Q: A tryptophan sits in one of the loops at this site on a protein tyrosine phosphatase. The target is: MTRVAICFVCLGNICRSPTAEGVMRHQVDAAGLADHIEIDSAGTGDWHVGEPPDTRAQAAARTRGYDLSTLRARQVSADDFERFDLLLAMDEANLAELRRRCPSAHRDKVRLLMEFAPDATETEVADPYFGGAQGFEQVLDQVERACEGLLDTLRARIAR

The starting minibinder is: QEILKDEEAVYKLKKRIHLAAYFIMDEYKAGRPGVDEETLRKVFAILLEIAKKYLEEEDYLFVKKDFEKYLRKQLGE

Here is the predicted structure of the unmutated complex.
Amino acid sequence: MTRVAICFVCLGNICRSPTAEGVMRHQVDAAGLADHIEIDSAGTGDWHVGEPPDTRAQAAARTRGYDLSTLRARQVSADDFERFDLLLAMDEANLAELRRRCPSAHRDKVRLLMEFAPDATETEVADPYFGGAQGFEQVLDQVERACEGLLDTLRARIAR
Amino acid sequence: QEILKDEEAVYKLKKRIHLAAYFIMDEYKAGRPGVDEETLRKVFAILLEIAKKYLEEEDYLFVKKDFEKYLRKQLGE
């Protein structure tokens, strides 16, 4: 049934990666691929483990029809590198930390999310936690674009 | 008071002092020689003094509340 598993990863797992999880869930469901694509998110740090997504992230997502309210922050574990086919880092710091933890056999699984956004001028999804409301809208814009490209890539993989 | 006015500089400062707090907490939990609870709390206090010196009151209080919550969570308080 499941043909591919992906995990979005940021620092705290309360802003960027749960937003990406919610957006990707929406797109996968709309494409009729819910039974084929497993989606999760995690953080490299432990600052917010057990917490729901940041209320600002939830509010911004809700205005676009995404419900993040049931998600809870967790920290990346060693099992994640085995379980998931792709771990999608939001920024270079997330990428570096994932690569530091990643067994050499699974190194190819760790990628920047924005690699999948072919028209993007930015290579990172910046952490909105420390900024104003515009940062949360930028996350949504970037993530929506990248998830569209990611879905196209995964669709081709599933068709094989 | 040397309050930063540049939005990018404010963003970077807030991010970097949080990352420093993560780092020293990780060293404490790892049992690193010389990093006891007293040292941990001193480092957090130094980071808060930096925040107080360079951030507007609202941003400083945000950092302060984050740090107090984190210490409480990680030290079982």

How do the two meet?

A: Binder helices 1 and 3 lie against target loops bearing that tryptophan, W47, along with Y129 and F130. Every structure here is computed, and each effect reflects a prediction model's rating of the interface rather than a measurement.

Q: Round 1 is H18->F/F62->Y. Binder H18 rests on target W47 and F130, and F62 on target Y129. What happens?

A: Predicted affinity is about the same, so the start remains the running best. F18 also reaches target L11 and Y129, and Y62 hydrogen-bonds to target D54, without evident benefit.

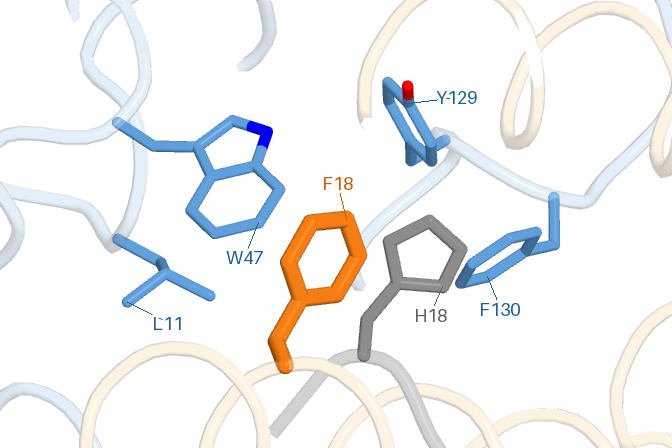
H18->F, with the old side chain gray, the new one orange, and target L11, W47, Y129 and F130 blue. Here and below, any dashes link polar atoms that lie close in one sampled model; the text counts only contacts that most of the models share.

Q: What about E27->Q/E68->D, where neither glutamate has a lasting target contact?

A: Predicted affinity holds level. The replacements also stay clear of the target, which probably explains it.

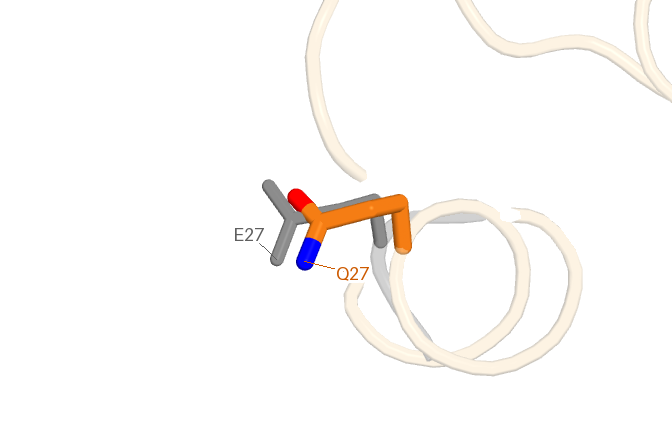
E27->Q, with no target residue close enough to draw.

Q: Binder A21 touches target W47, and D66 hydrogen-bonds to target Y129. How does A21->G/D66->Y fare?

A: There is little change in predicted affinity. G21 loses contact and Y66 meets target H48 in a shifted pose. Binder M25 and D26 now engage W47, perhaps compensating.

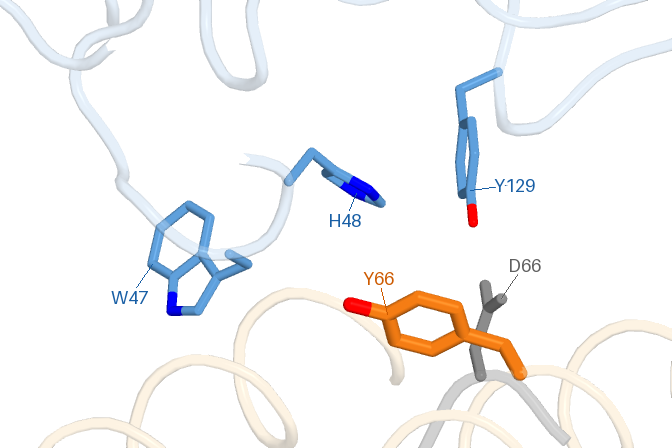
D66->Y beside target W47, H48 and Y129.

Q: Round 4 is Y11->F/K15->L. Both original residues touch target F130, and Y11 hydrogen-bonds to the backbone of target D127. The result?

A: Predicted affinity is lower. The binder cannot be placed reliably, and this pair alone cannot show which mutation is responsible.

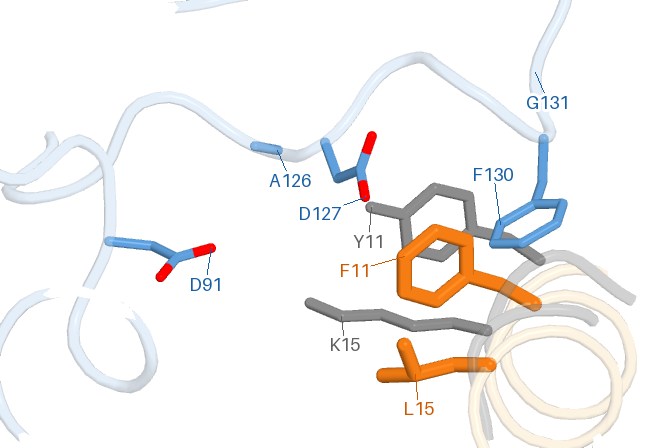
Y11->F/K15->L near target D91, D127 and F130.

Q: Binder F67 lies against target W47. What does F67->I do?

A: It leaves predicted affinity essentially unchanged. Isoleucine still touches W47, so a smaller hydrophobic group seems sufficient in this design.

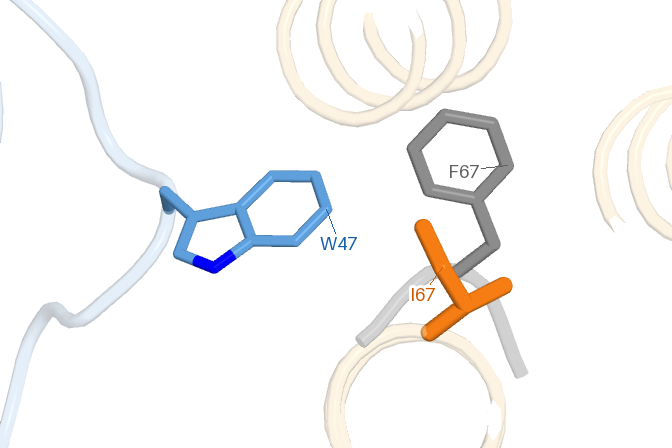
F67->I beside target W47.

Q: And Y11->M, replacing the tyrosine that meets target D127 and F130?

A: Predicted affinity comes out lower, with no dependable pose. Methionine has neither the ring nor the hydroxyl, and either loss could matter.

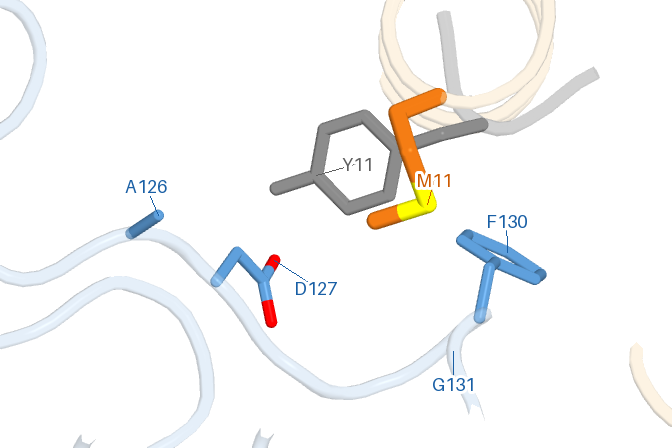
Y11->M near target A126, D127, F130 and G131.

Q: How about Y11->F alone, at that same contact with target D127 and F130?

A: This gives lower predicted affinity and an uncertain placement. Only the hydroxyl is removed, suggesting that its hydrogen bond to the D127 backbone helps anchor helix 1.

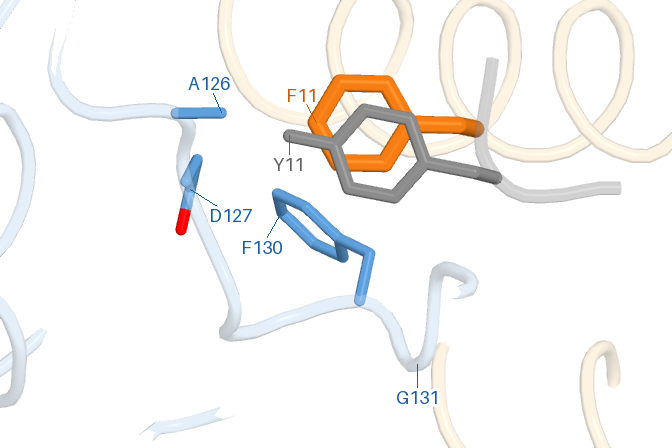
Y11->F near target A126, D127, F130 and G131.

Q: Round 8 is H18->Y, where histidine touches target W47 and F130. What follows?

A: Predicted affinity stays about where it is. Y18 adds target Y129 to those contacts, but as in round 1, a larger ring brings no apparent advantage.

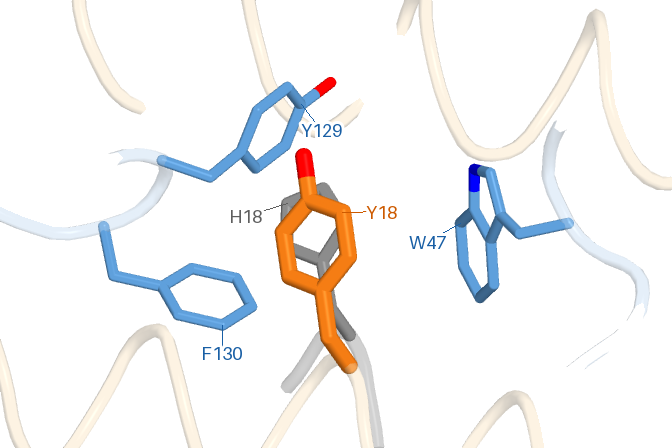
H18->Y among target W47, Y129 and F130.

Q: A9->D/L61->E changes two residues with no regular target contact. How does it compare?

A: Predicted affinity is much higher, making this the running best. Neither acid holds on to the target. Elsewhere, binder Y11 gains target A126, I17 gains target F130 and H18 gains target L11, while Y11 and K15 leave F130 and K14 loses its backbone hydrogen bond there. Added negative charge may act indirectly, but the contacts neither explain the gain nor separate the mutations.

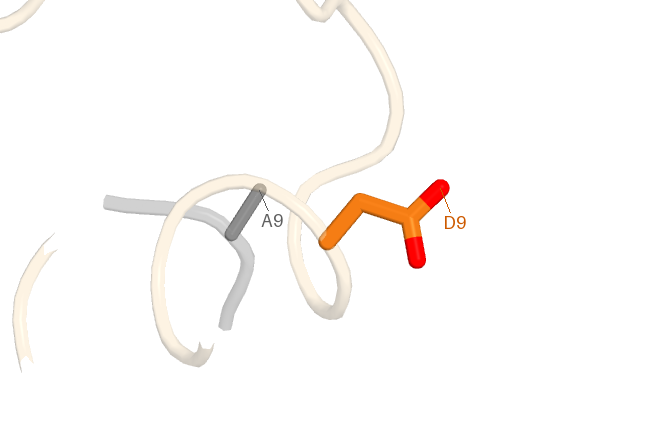
A9->D, with the old binder laid onto the new pose and no target residue near enough to draw.

Q: In that design, binder V63 touches target Y129 and F130, while Y70 rests on target W47 and hydrogen-bonds to target D46. What comes of V63->W/Y70->R?

A: Much lower predicted affinity, with no trustworthy pose. Tryptophan may crowd the target's rings, or arginine may replace tyrosine's packing poorly.

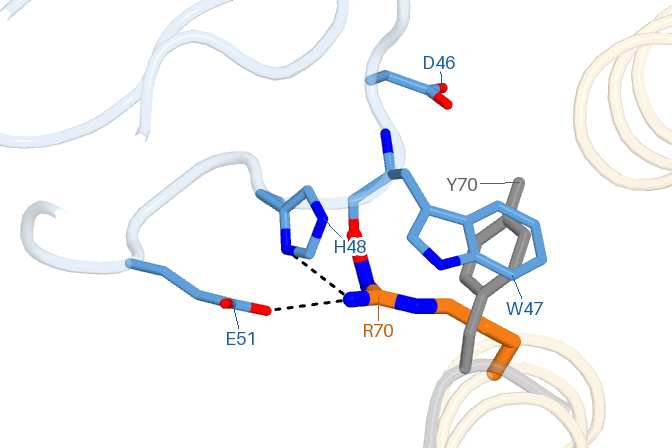
Y70->R near target D46, W47, H48 and E51.

Q: Round 11 is K14->V/D66->F. Binder K14 touches target F130, and D66 now hydrogen-bonds to target W47 and Y129, close to the like charge of target E51. What is the effect?

A: Predicted affinity is lower. V14 still meets F130, but F66 lies against target H48 and the pose moves. Losing the aspartate's hydrogen bonds may outweigh any relief of repulsion, though valine could contribute.

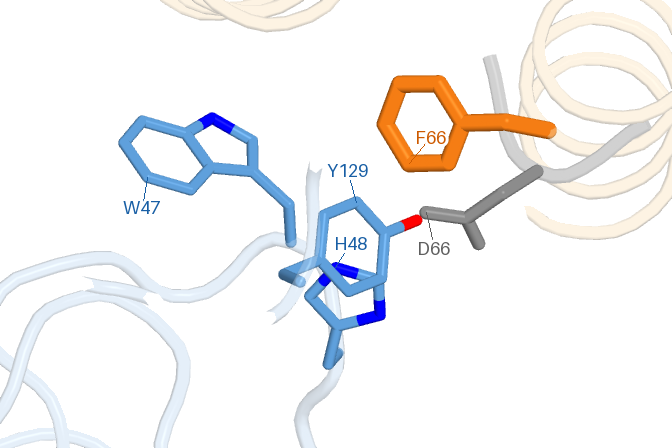
D66->F beside target W47, H48 and Y129.

Q: Binder Y11 touches target A126 and bonds to the D127 backbone, while K15 forms a salt bridge with target D91. What about Y11->I/K15->Y?

A: The pair has lower predicted affinity. In a shifted pose, I11 touches target F130 and G131, and Y15 packs broadly and hydrogen-bonds to target D91 and N94. The missing Y11 hydroxyl is a plausible cause, consistent with the earlier replacements.

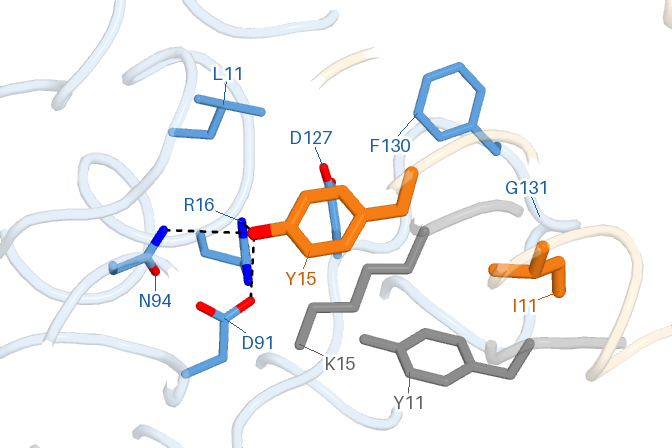
Y11->I/K15->Y among target residues including D91, N94, D127, F130 and G131.

Q: And A21->G/D66->N, where alanine touches target W47 and aspartate bonds to target W47 and Y129?

A: Predicted affinity ends up far lower. The binder shifts, G21 loses contact, and N66 keeps only the Y129 bond. Glycine may also loosen the helix, although round 3 tolerates changes at both positions, so the cost may depend on the surrounding design.

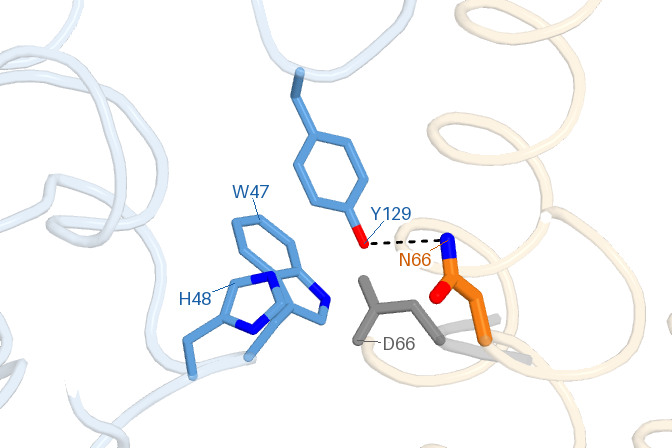
D66->N beside target W47, H48 and Y129.

Q: Round 14 is D59->R/D66->T. Binder D59 touches target G131 and hydrogen-bonds to the G132 backbone, and D66 has those same two bonds. How does it go?

A: Far lower predicted affinity results, and the pose is unresolved. Arginine cannot accept hydrogen bonds as aspartate does, and threonine has a shorter reach, so either could be responsible.

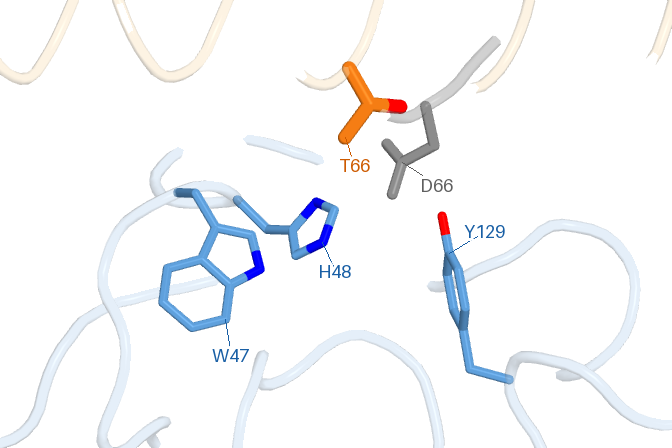
D66->T beside target W47, H48 and Y129.

Q: Binder F67 now contacts both target W47 and Y129. What does F67->L do?

A: It makes predicted affinity much lower. Leucine keeps W47 but misses Y129. The ring may matter more once it spans both, which would fit isoleucine being tolerated in the starting design, where F67 touches only W47.

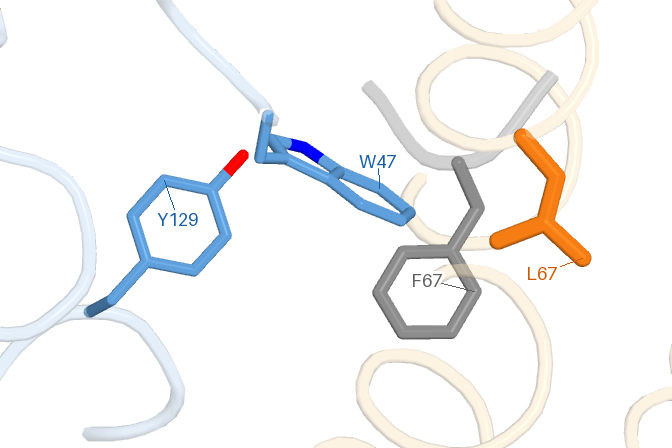
F67->L beside target W47 and Y129.

Q: Binder K15 pairs with target D91, and Y22 lies on target L11, G45 and W47. What of K15->E/Y22->W?

A: Predicted affinity is far lower, and no reliable placement emerges. Glutamate could repel D91, and tryptophan could be too bulky against the loop.

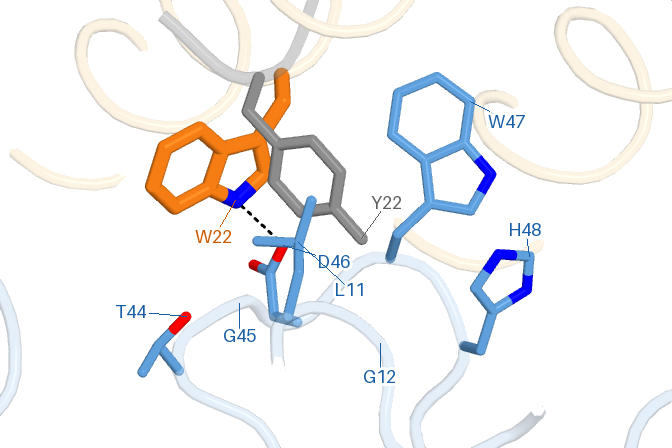
Y22->W near target residues including L11, G45, D46 and W47.

Q: Round 17 is K65->E/E68->D, at helix 3 positions without a persistent target contact. The outcome?

A: Predicted affinity is higher, and both mutations join the running best. Neither new residue engages the target, so contacts offer no explanation. As in round 9, the binder becomes more negative, which may help.

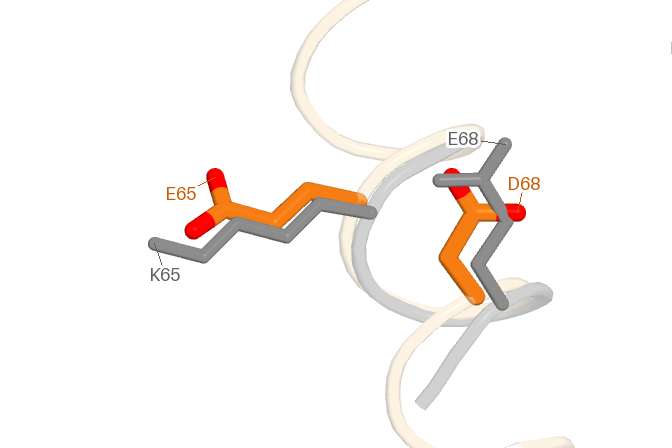
K65->E/E68->D, with no target residue close enough to draw.

Q: Binder Q74 has no stable target contact either. What happens with Q74->L?

A: Higher predicted affinity makes this the running best. L74 stays off the target, yet the pose shifts. Binder Y11 moves its packing onto target F130 and G131, K14 regains its bond to the F130 backbone, and K15 loses its salt bridge with target D91. Leucine might stabilize helix 3, but the contacts do not establish a cause.

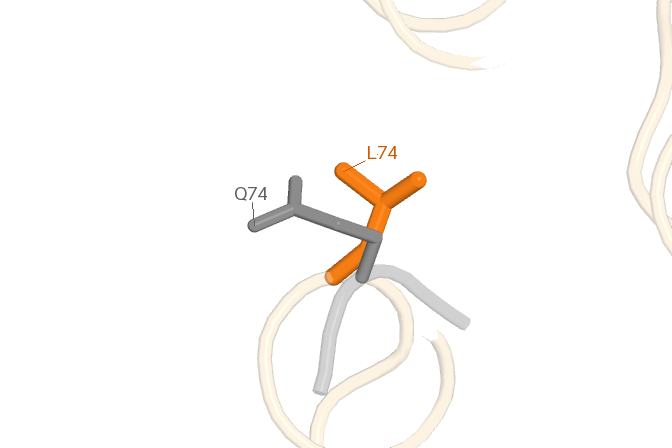
Q74->L, with no target residue close enough to draw.

Q: Which design is best overall?

A: The one carrying A9->D/L61->E/K65->E/E68->D/Q74->L, with a confidently modelled interface and far higher predicted affinity than the start. Its sequence is: QEILKDEEDVYKLKKRIHLAAYFIMDEYKAGRPGVDEETLRKVFAILLEIAKKYLEEEDYEFVKEDFDKYLRKLLGE

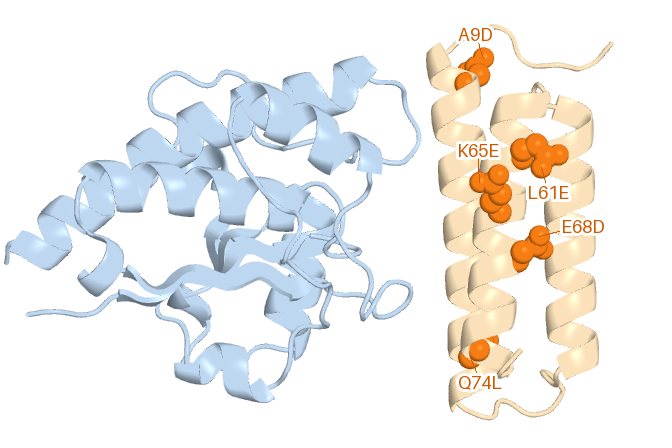
The final complex, with the target pale blue, the binder pale orange and the mutated side chains as orange spheres.

Q: What does this target want from a binder?

A: On helix 1, the predictions favor tyrosine at position 11, for its hydrogen bond to the target D127 backbone. In the best design, binder K14, K15 and H18 surround target F130, while Y22, M25 and D26 cover target W47, and K29 pairs with target D46. On helix 3, binder F62 and the hydrogen-bonding D66 hold target Y129, Y70 bonds to target H48, and lysines 69 and 73 complement the negative charge of target E51.

The predictions also favor keeping phenylalanine at binder position 67, and placing acids and L74 outside the contact surface, where all the retained mutations lie. Larger rings at position 18 show no advantage. They disfavor removing the Y11 hydroxyl and, with less certainty because the mutations come in pairs, replacing D66 in the improved binder, adding bulk at 22 or 63, reversing the charge at 15 or 59, or putting arginine at 70.